Designing a minibinder against a YlxP-like protein

The surface covered by this binder lay mostly on the β-strands of its target, a YlxP-like protein from Chloroflexota, and extended over a neighbouring loop and helix. The 89-residue minibinder met it chiefly through its third helix, with helix 2 and strand 3 also in contact.

Target sequence: MLATLTIHLHLPVCSSLKEKRGRIKPLISRLHREFNISVAEMDLQDKWDEAIITCAMIGNDHAFLQSALQNVAKWVEANWSDGDVWDSKIETIA

Starting binder: MKIVADFNADELAEYAGGEDNDKNAEMGEEIFLEQVKDVEKVSDRSERLAILFVAAAMTHARRTGENYTLTVTIDPDTGTATATPEVTN

Predicted starting complex, target first:
Amino acid sequence: MLATLTIHLHLPVCSSLKEKRGRIKPLISRLHREFNISVAEMDLQDKWDEAIITCAMIGNDHAFLQSALQNVAKWVEANWSDGDVWDSKIETIA
Amino acid sequence: MKIVADFNADELAEYAGGEDNDKNAEMGEEIFLEQVKDVEKVSDRSERLAILFVAAAMTHARRTGENYTLTVTIDPDTGTATATPEVTN
């Protein structure tokens, strides 16, 4: 089964798409190192101060996937200092 | 539209750079485009989701050593994508 975590990020005092990528790419790289997930920016690519990233994880247990993705969201809130988490949502895809 | 991709753990180890998930995303794009002859019928969001799901399957197959078949279903009218991974032997 597959589940996703979608995170809506705010990047305060960000004034260019180049600066945005400089804050988001290290976050994505850290997530790849800390968790066995895929991560990509999925929406709002034309906005300087917001991003939508989505993480995907495969596993054999729904409760495990939900708990694991909740830990990812908590980790971002606790360990990412280049912006704020505005919202997150976990969905089971199949 | 239905895309079926097969992941062999030994082959993934050969093509992917270990824990380099940016490389896995590139591989996911290549696998997606190989399976879809007319990418122009797929919205940008559906393509991004399909690639993300393929990369997740690659990451999982490499970690577990299991072979997977991933079926991605894309509705080009709504841009909705779903994925069904299945362990294969």

All interfaces were generated by computer, and the effects on binding were predicted from them rather than measured. Each round mutated the best design so far, called the template. Target residues are always identified as such, and all others belong to the binder.

Round 1. In the variant combining R45Y and A55V, the predicted interaction with the target was strengthened. On helix 3, Arg45 had only grazed target Met42, and Ala55 had scarcely reached target Ser38. Tyr45 and Val55 packed against those respective partners, probably because a flat ring and a branched side chain offered more snug surfaces. This round alone could not apportion the credit, and both mutations entered the template.

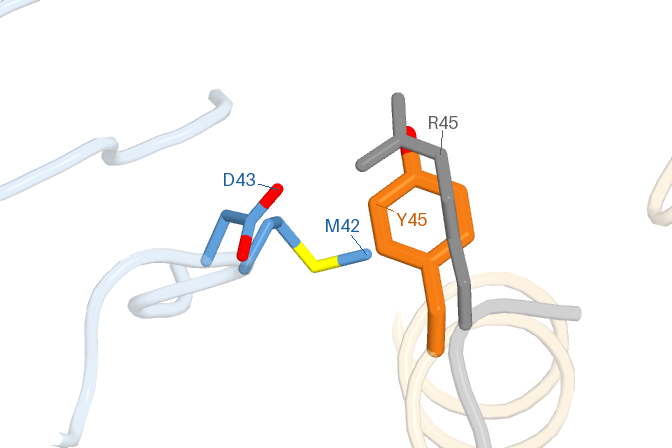
R45Y is shown near target Met42 and Asp43, with the old side chain in gray, the new one in orange and target residues in blue. The close-ups each come from a single predicted structure, whose polar contacts are dashed; some don't hold up in repeat predictions, and the text doesn't count them.

Round 2. The binder bearing P85V was predicted to stick to the target less well than the template. Pro85, on strand 3, had rested on target Met1. Valine lay against target Ile58 instead, while Tyr68 lost its contact with that residue, so one hydrophobic contact seemed to come at the expense of others.

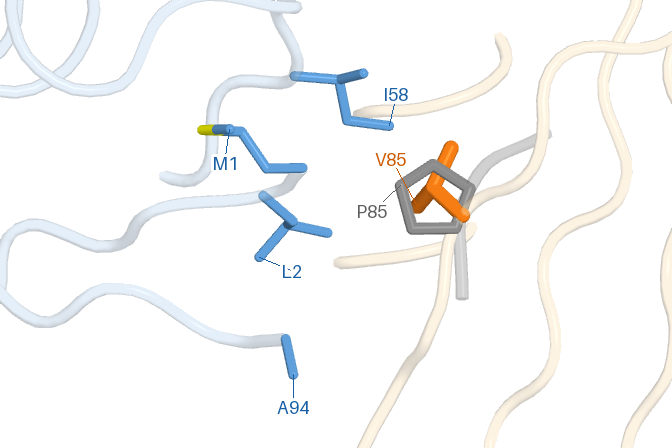
P85V is shown with target Met1, Leu2, Ile58 and Ala94.

Round 3. With A56N and H60L in place, the modelled binder underperformed the template by a wide margin. On helix 3, binder Ala56 had fitted against target Ala56 and Ile58, while His60 had packed against the latter and hydrogen-bonded to its backbone. The variant could not be placed reliably on the target. A polar amide may have suited that nonpolar patch poorly, but neither mutation was tested alone.

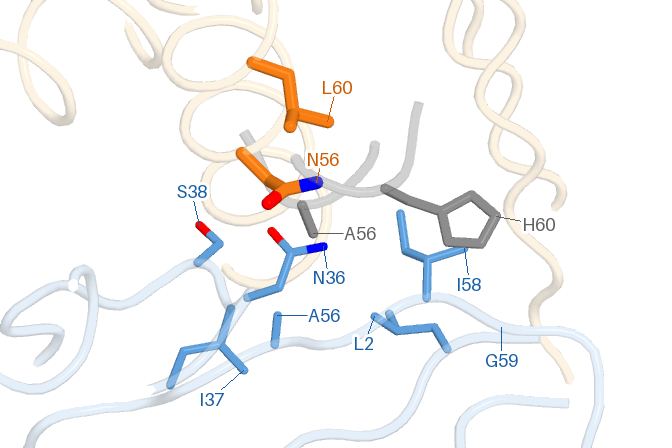
A56N and H60L are shown with target residues including Ser38, Ala56 and Ile58.

Round 4. Engineered into the template, the Y68I mutation roughly preserved predicted binding. Tyrosine and isoleucine at this strand 2 position both leaned on target Ile58, and Pro85 gained a contact there too. An aliphatic side chain apparently could stand in for the ring, but the template kept Tyr68.

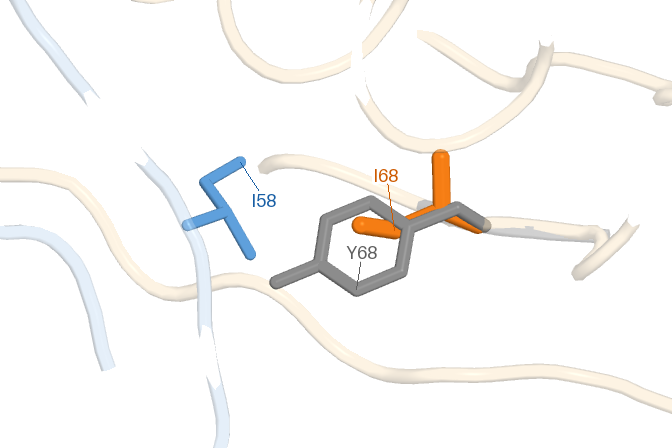
Y68I is shown beside target Ile58.

Round 5. Relative to the template, A81V was predicted to favor complex formation. Ala81, on strand 3, had no consistent partner, and valine only brushed target Ile93. Elsewhere, Phe53 gained packing against target Thr4 and Ala56, and Arg63 bonded to the backbone of target His32, although Asn24 and His60 lost hydrogen bonds. The benefit may thus have been indirect, with the added bulk adjusting how helix 3 sat. Val81 was carried forward.

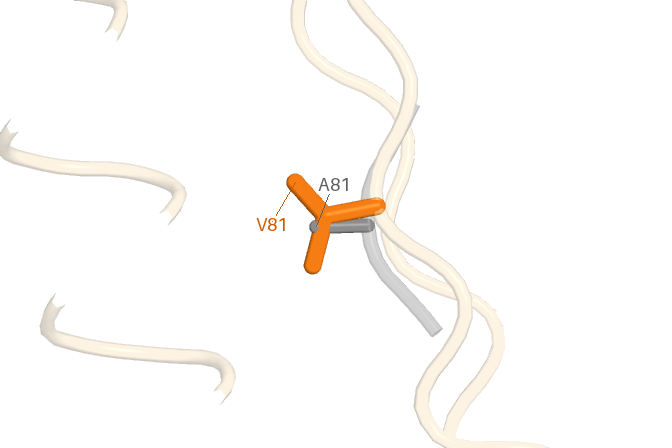
A81V is shown with no target residue close enough to be drawn.

Round 6. In the variant combining L52N and P85W, the computed interaction was greatly weakened. Leu52, on helix 3, had nestled among target Ser38, Val39, Ala40, Thr54 and Ala56. Asparagine traded that packing for added hydrogen bonds to target Ser38 and the backbone of target Thr54. Trp85 extended beyond proline's partner, target Met1, to target Ile58 and Gly59. Burying an amide in place of leucine was plausibly costly, though the tryptophan may have shared the blame.

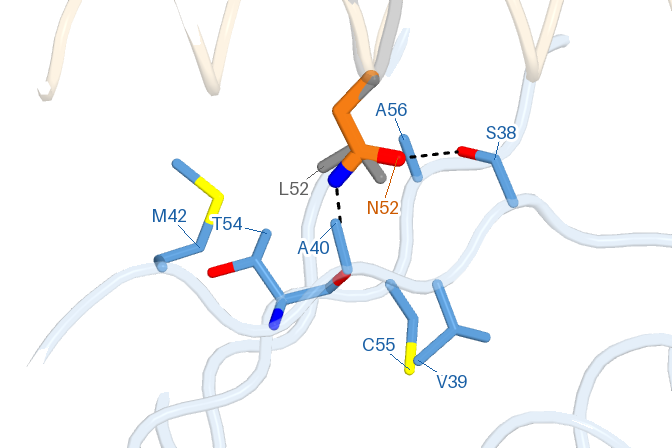
L52N is shown with target residues including Ser38, Val39, Ala40, Thr54 and Ala56.

Round 7. The binder bearing T59N was expected to hold the target less firmly than the template. Thr59, on helix 3, had packed against target His32, whereas asparagine merely skimmed it and target residues 36 to 38. Arg63 also lost its hydrogen bonds to the backbone of target His32 and Phe35. Threonine's compact, methyl-bearing shape probably fitted this corner better.

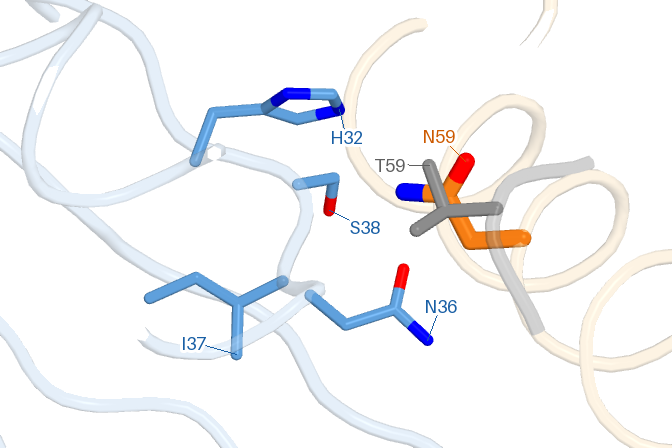
T59N is shown with target His32, Asn36, Ile37 and Ser38.

Round 8. With Y45R in place, the binder appeared about equal to the template in predicted affinity. The restored arginine only grazed target Met42 and Asp43, giving up tyrosine's closer fit to the methionine. This suggested that A55V had supplied most of the gain in round 1, although the background now included Val81. Tyr45 stayed.

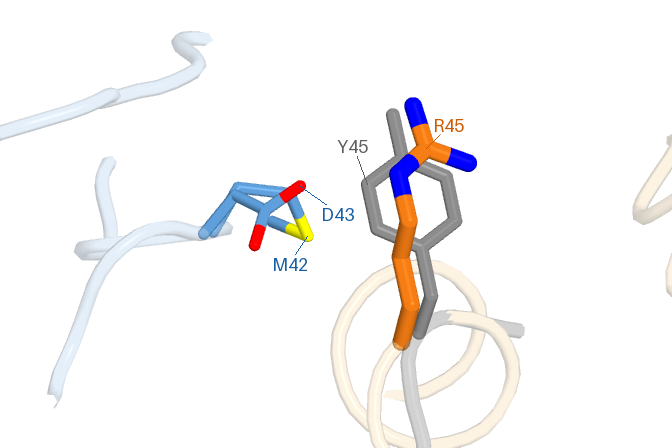
Y45R is shown near target Met42 and Asp43.

Round 9. Introduced into the template, the F53H mutation sharply loosened predicted binding. Phe53, on helix 3, had covered target Leu2, Thr4, Ala56 and Ile93. No dependable arrangement of the complex emerged with histidine, whose smaller, more polar ring was presumably a poor match for this largely hydrophobic patch.

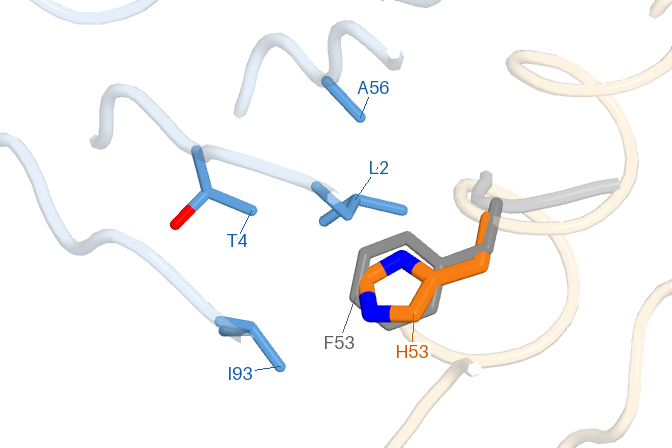
F53H is shown with target Leu2, Thr4, Ala56 and Ile93.

Round 10. Relative to the template, F53I strongly disfavored complex formation in the prediction. Isoleucine kept phenylalanine's contacts with target Leu2 and Ile93 but lost those with target Thr4 and Ala56. Hydrophobicity alone seemed insufficient without the breadth of the phenyl ring.

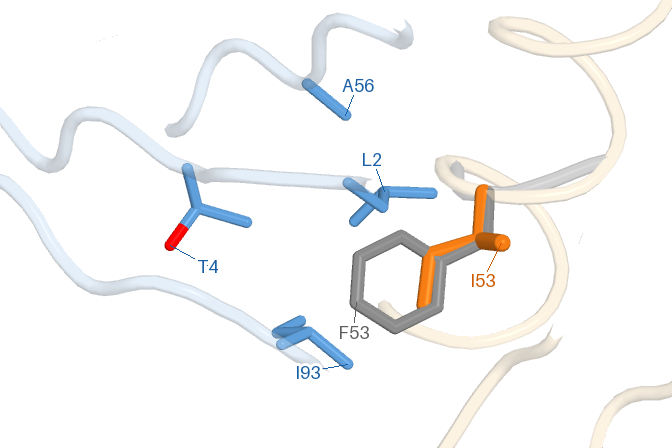
F53I is shown with target Leu2, Thr4, Ala56 and Ile93.

Round 11. In the L52F variant, the modelled interaction was much weaker. Phenylalanine packed against all of leucine's partners and added target Met42 and Cys55, but its backbone no longer hydrogen-bonded to target Ser38. The salt bridge from Asp22 to target Lys25 also disappeared. The larger ring may have pushed the binder out of its seat despite touching more of the target.

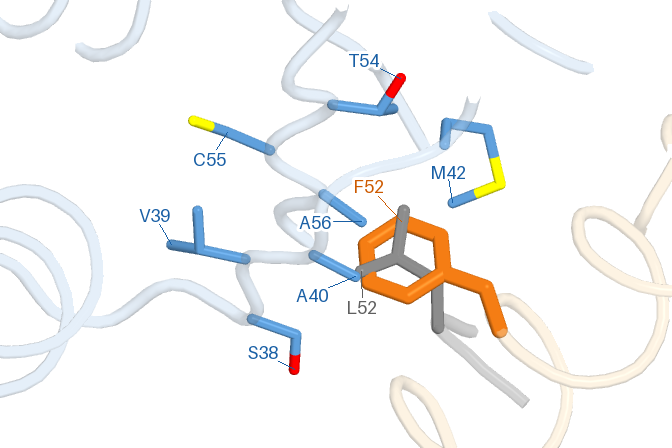
L52F is shown with target residues including Ser38, Met42, Thr54 and Cys55.

Round 12. The binder bearing R48D was predicted to grip the target less well than the template. Arg48, on helix 3, had both lain against target Met42 and hydrogen-bonded to its backbone. Aspartate kept only the packing, probably because a short carboxylate could replace neither arginine's reach nor its hydrogen-bond donors.

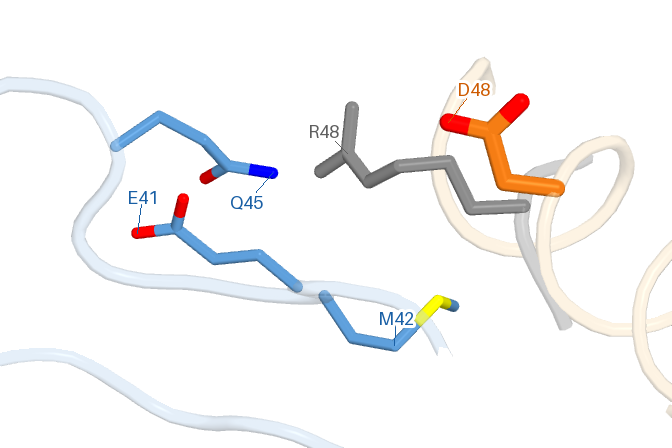
R48D is shown with target Glu41, Met42 and Gln45.

Round 13. With A83L in place, the binder fell far short of the template in computed binding. Ala83, on strand 3, had lightly touched target Leu2, Ile93 and Ala94. Leucine pressed on target Leu2, and the binder shifted, gaining hydrogen bonds to target His32 but losing polar links to target Lys25, Val39 and Met42. There appeared to be little spare room here.

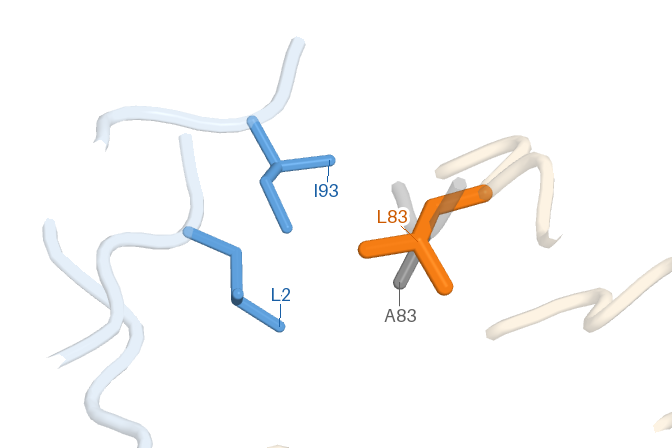
A83L is shown beside target Leu2 and Ile93.

Round 14. Built into the template, the F53E mutation severely loosened predicted binding. The phenyl ring that had spanned target Leu2, Thr4, Ala56 and Ile93 was gone, and the binder's placement became uncertain. Burying a charge there would be expensive, and all three replacements pointed to a need for a broad, nonpolar side chain.

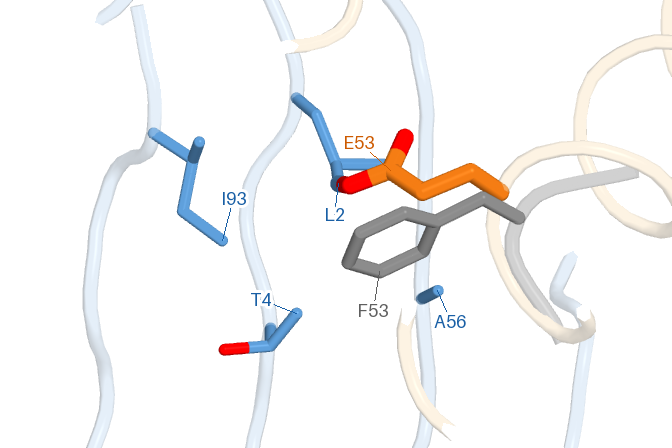
F53E is shown with target Leu2, Thr4, Ala56 and Ile93.

Round 15. Relative to the template, H60W together with A83Y was predicted to disfavor complex formation heavily. Trp60 kept histidine's contact with target Ile58 and added target Gly59 and Asn60, while Tyr83 pressed on target Ile93, which alanine had only brushed. The same polar links were lost as in round 13, hinting at crowding at position 83, although the two mutations were not separated.

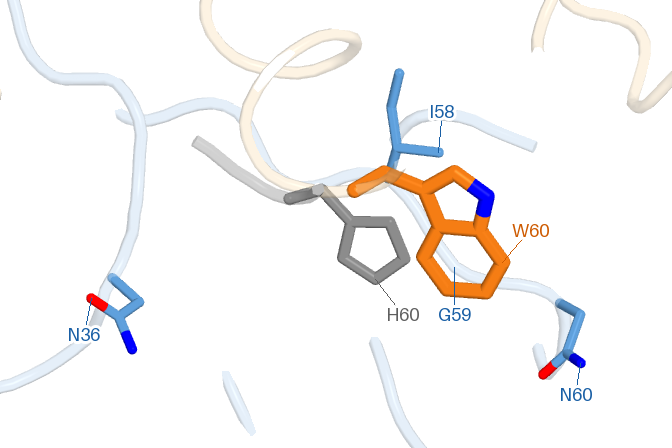
H60W is shown with target Asn36, Ile58, Gly59 and Asn60.

Round 16. In the N21I variant, the predicted interaction was essentially preserved. Asn21, on helix 2, had touched target His32 and hydrogen-bonded to the backbone of target Val39. Isoleucine gave up that bond and lay along the target's helix at Ile28, Ser29 and His32. The exchange seemed about even, and the template retained Asn21.

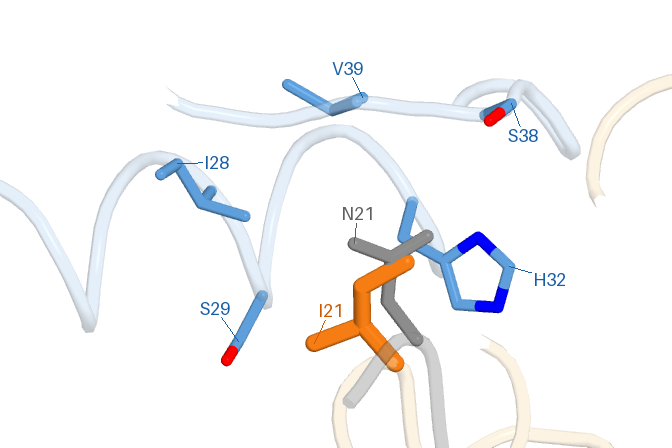
N21I is shown with target residues including Ile28, Ser29, His32 and Val39.

Round 17. The binder bearing M58A and P85A was computed to adhere less well than the template. Neither methionine nor alanine at position 58, on helix 3, made lasting contact with the target. Ala85 lost proline's hold on target Met1 and scarcely reached target Ile58. Either that loss or looser packing within the binder could have been responsible.

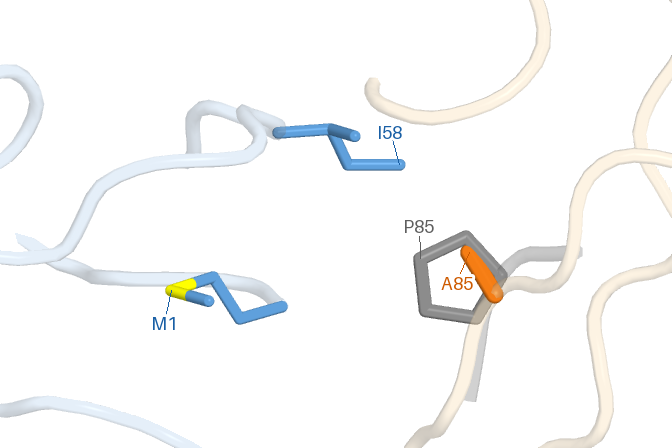
P85A is shown near target Met1 and Ile58.

Round 18. With Y68I in place, this time alongside Val81, the binder was predicted to outbind the template. Isoleucine packed against target Ile58 as tyrosine had, and Arg63 gained packing against target His32. The local contacts did not explain the difference from round 4, but the comparison suggested that this mutation's value depended on Val81. Ile68 joined the template.

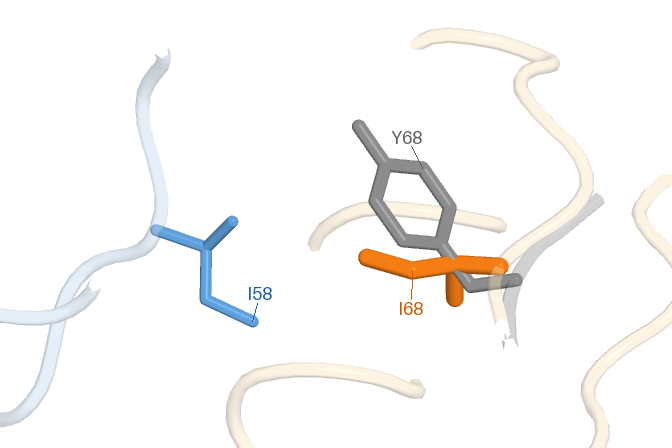
Y68I is shown beside target Ile58.

Round 19. Engineered into the template, the A56Q mutation loosened predicted binding. Binder Ala56 had sat closely against target Ala56 and Ile58. Glutamine kept those partners, added target Ile37 and Met57, and hydrogen-bonded to the backbone of target Asn36 and Ser38. However, Arg48, Thr59 and Ile68 lost contacts, suggesting that the longer side chain disturbed the surrounding fit. It was not kept.

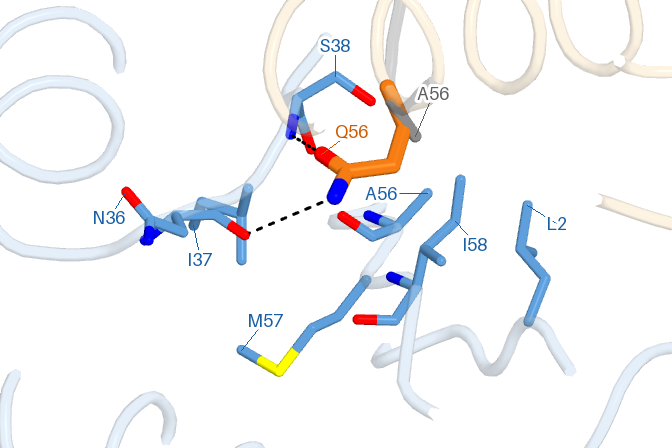
A56Q is shown with target residues including Asn36, Ser38, Ala56 and Ile58.

The best design was the template from round 18, carrying R45Y, A55V, Y68I and A81V. It was predicted to bind far better than the starting binder, with a confidently modelled interface.

Final binder: MKIVADFNADELAEYAGGEDNDKNAEMGEEIFLEQVKDVEKVSDYSERLAILFVVAAMTHARRTGENITLTVTIDPDTGTVTATPEVTN

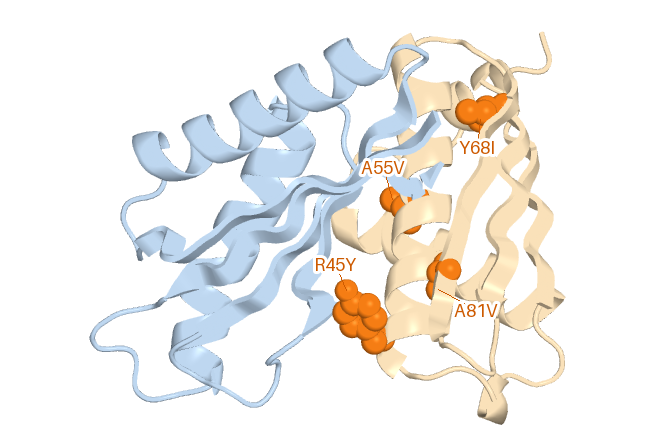
The final complex is shown with the target in pale blue, the binder in pale orange and the side chains that differ from the start as orange spheres.

For this target, the predictions favored a closely fitted, nonpolar face on helix 3: leucine at 52 among target Ser38, Val39, Ala40 and Thr54, phenylalanine at 53 across target Leu2, Thr4, Ala56 and Ile93, and a small alanine at 56. Around that centre they favored modest branched hydrophobic residues, namely Val81, Ile68 in its company and probably Val55, along with Pro85 against target Met1. At the edges, Arg48 and Arg63 supplied hydrogen bonds to the target's backbone and threonine suited position 59, while positions 21 and 45 tolerated the alternatives tried. The predictions argued against polar or charged residues in the centre, a smaller side chain at 53, and extra bulk at 52, 56 or 83, where new local contacts came with losses elsewhere.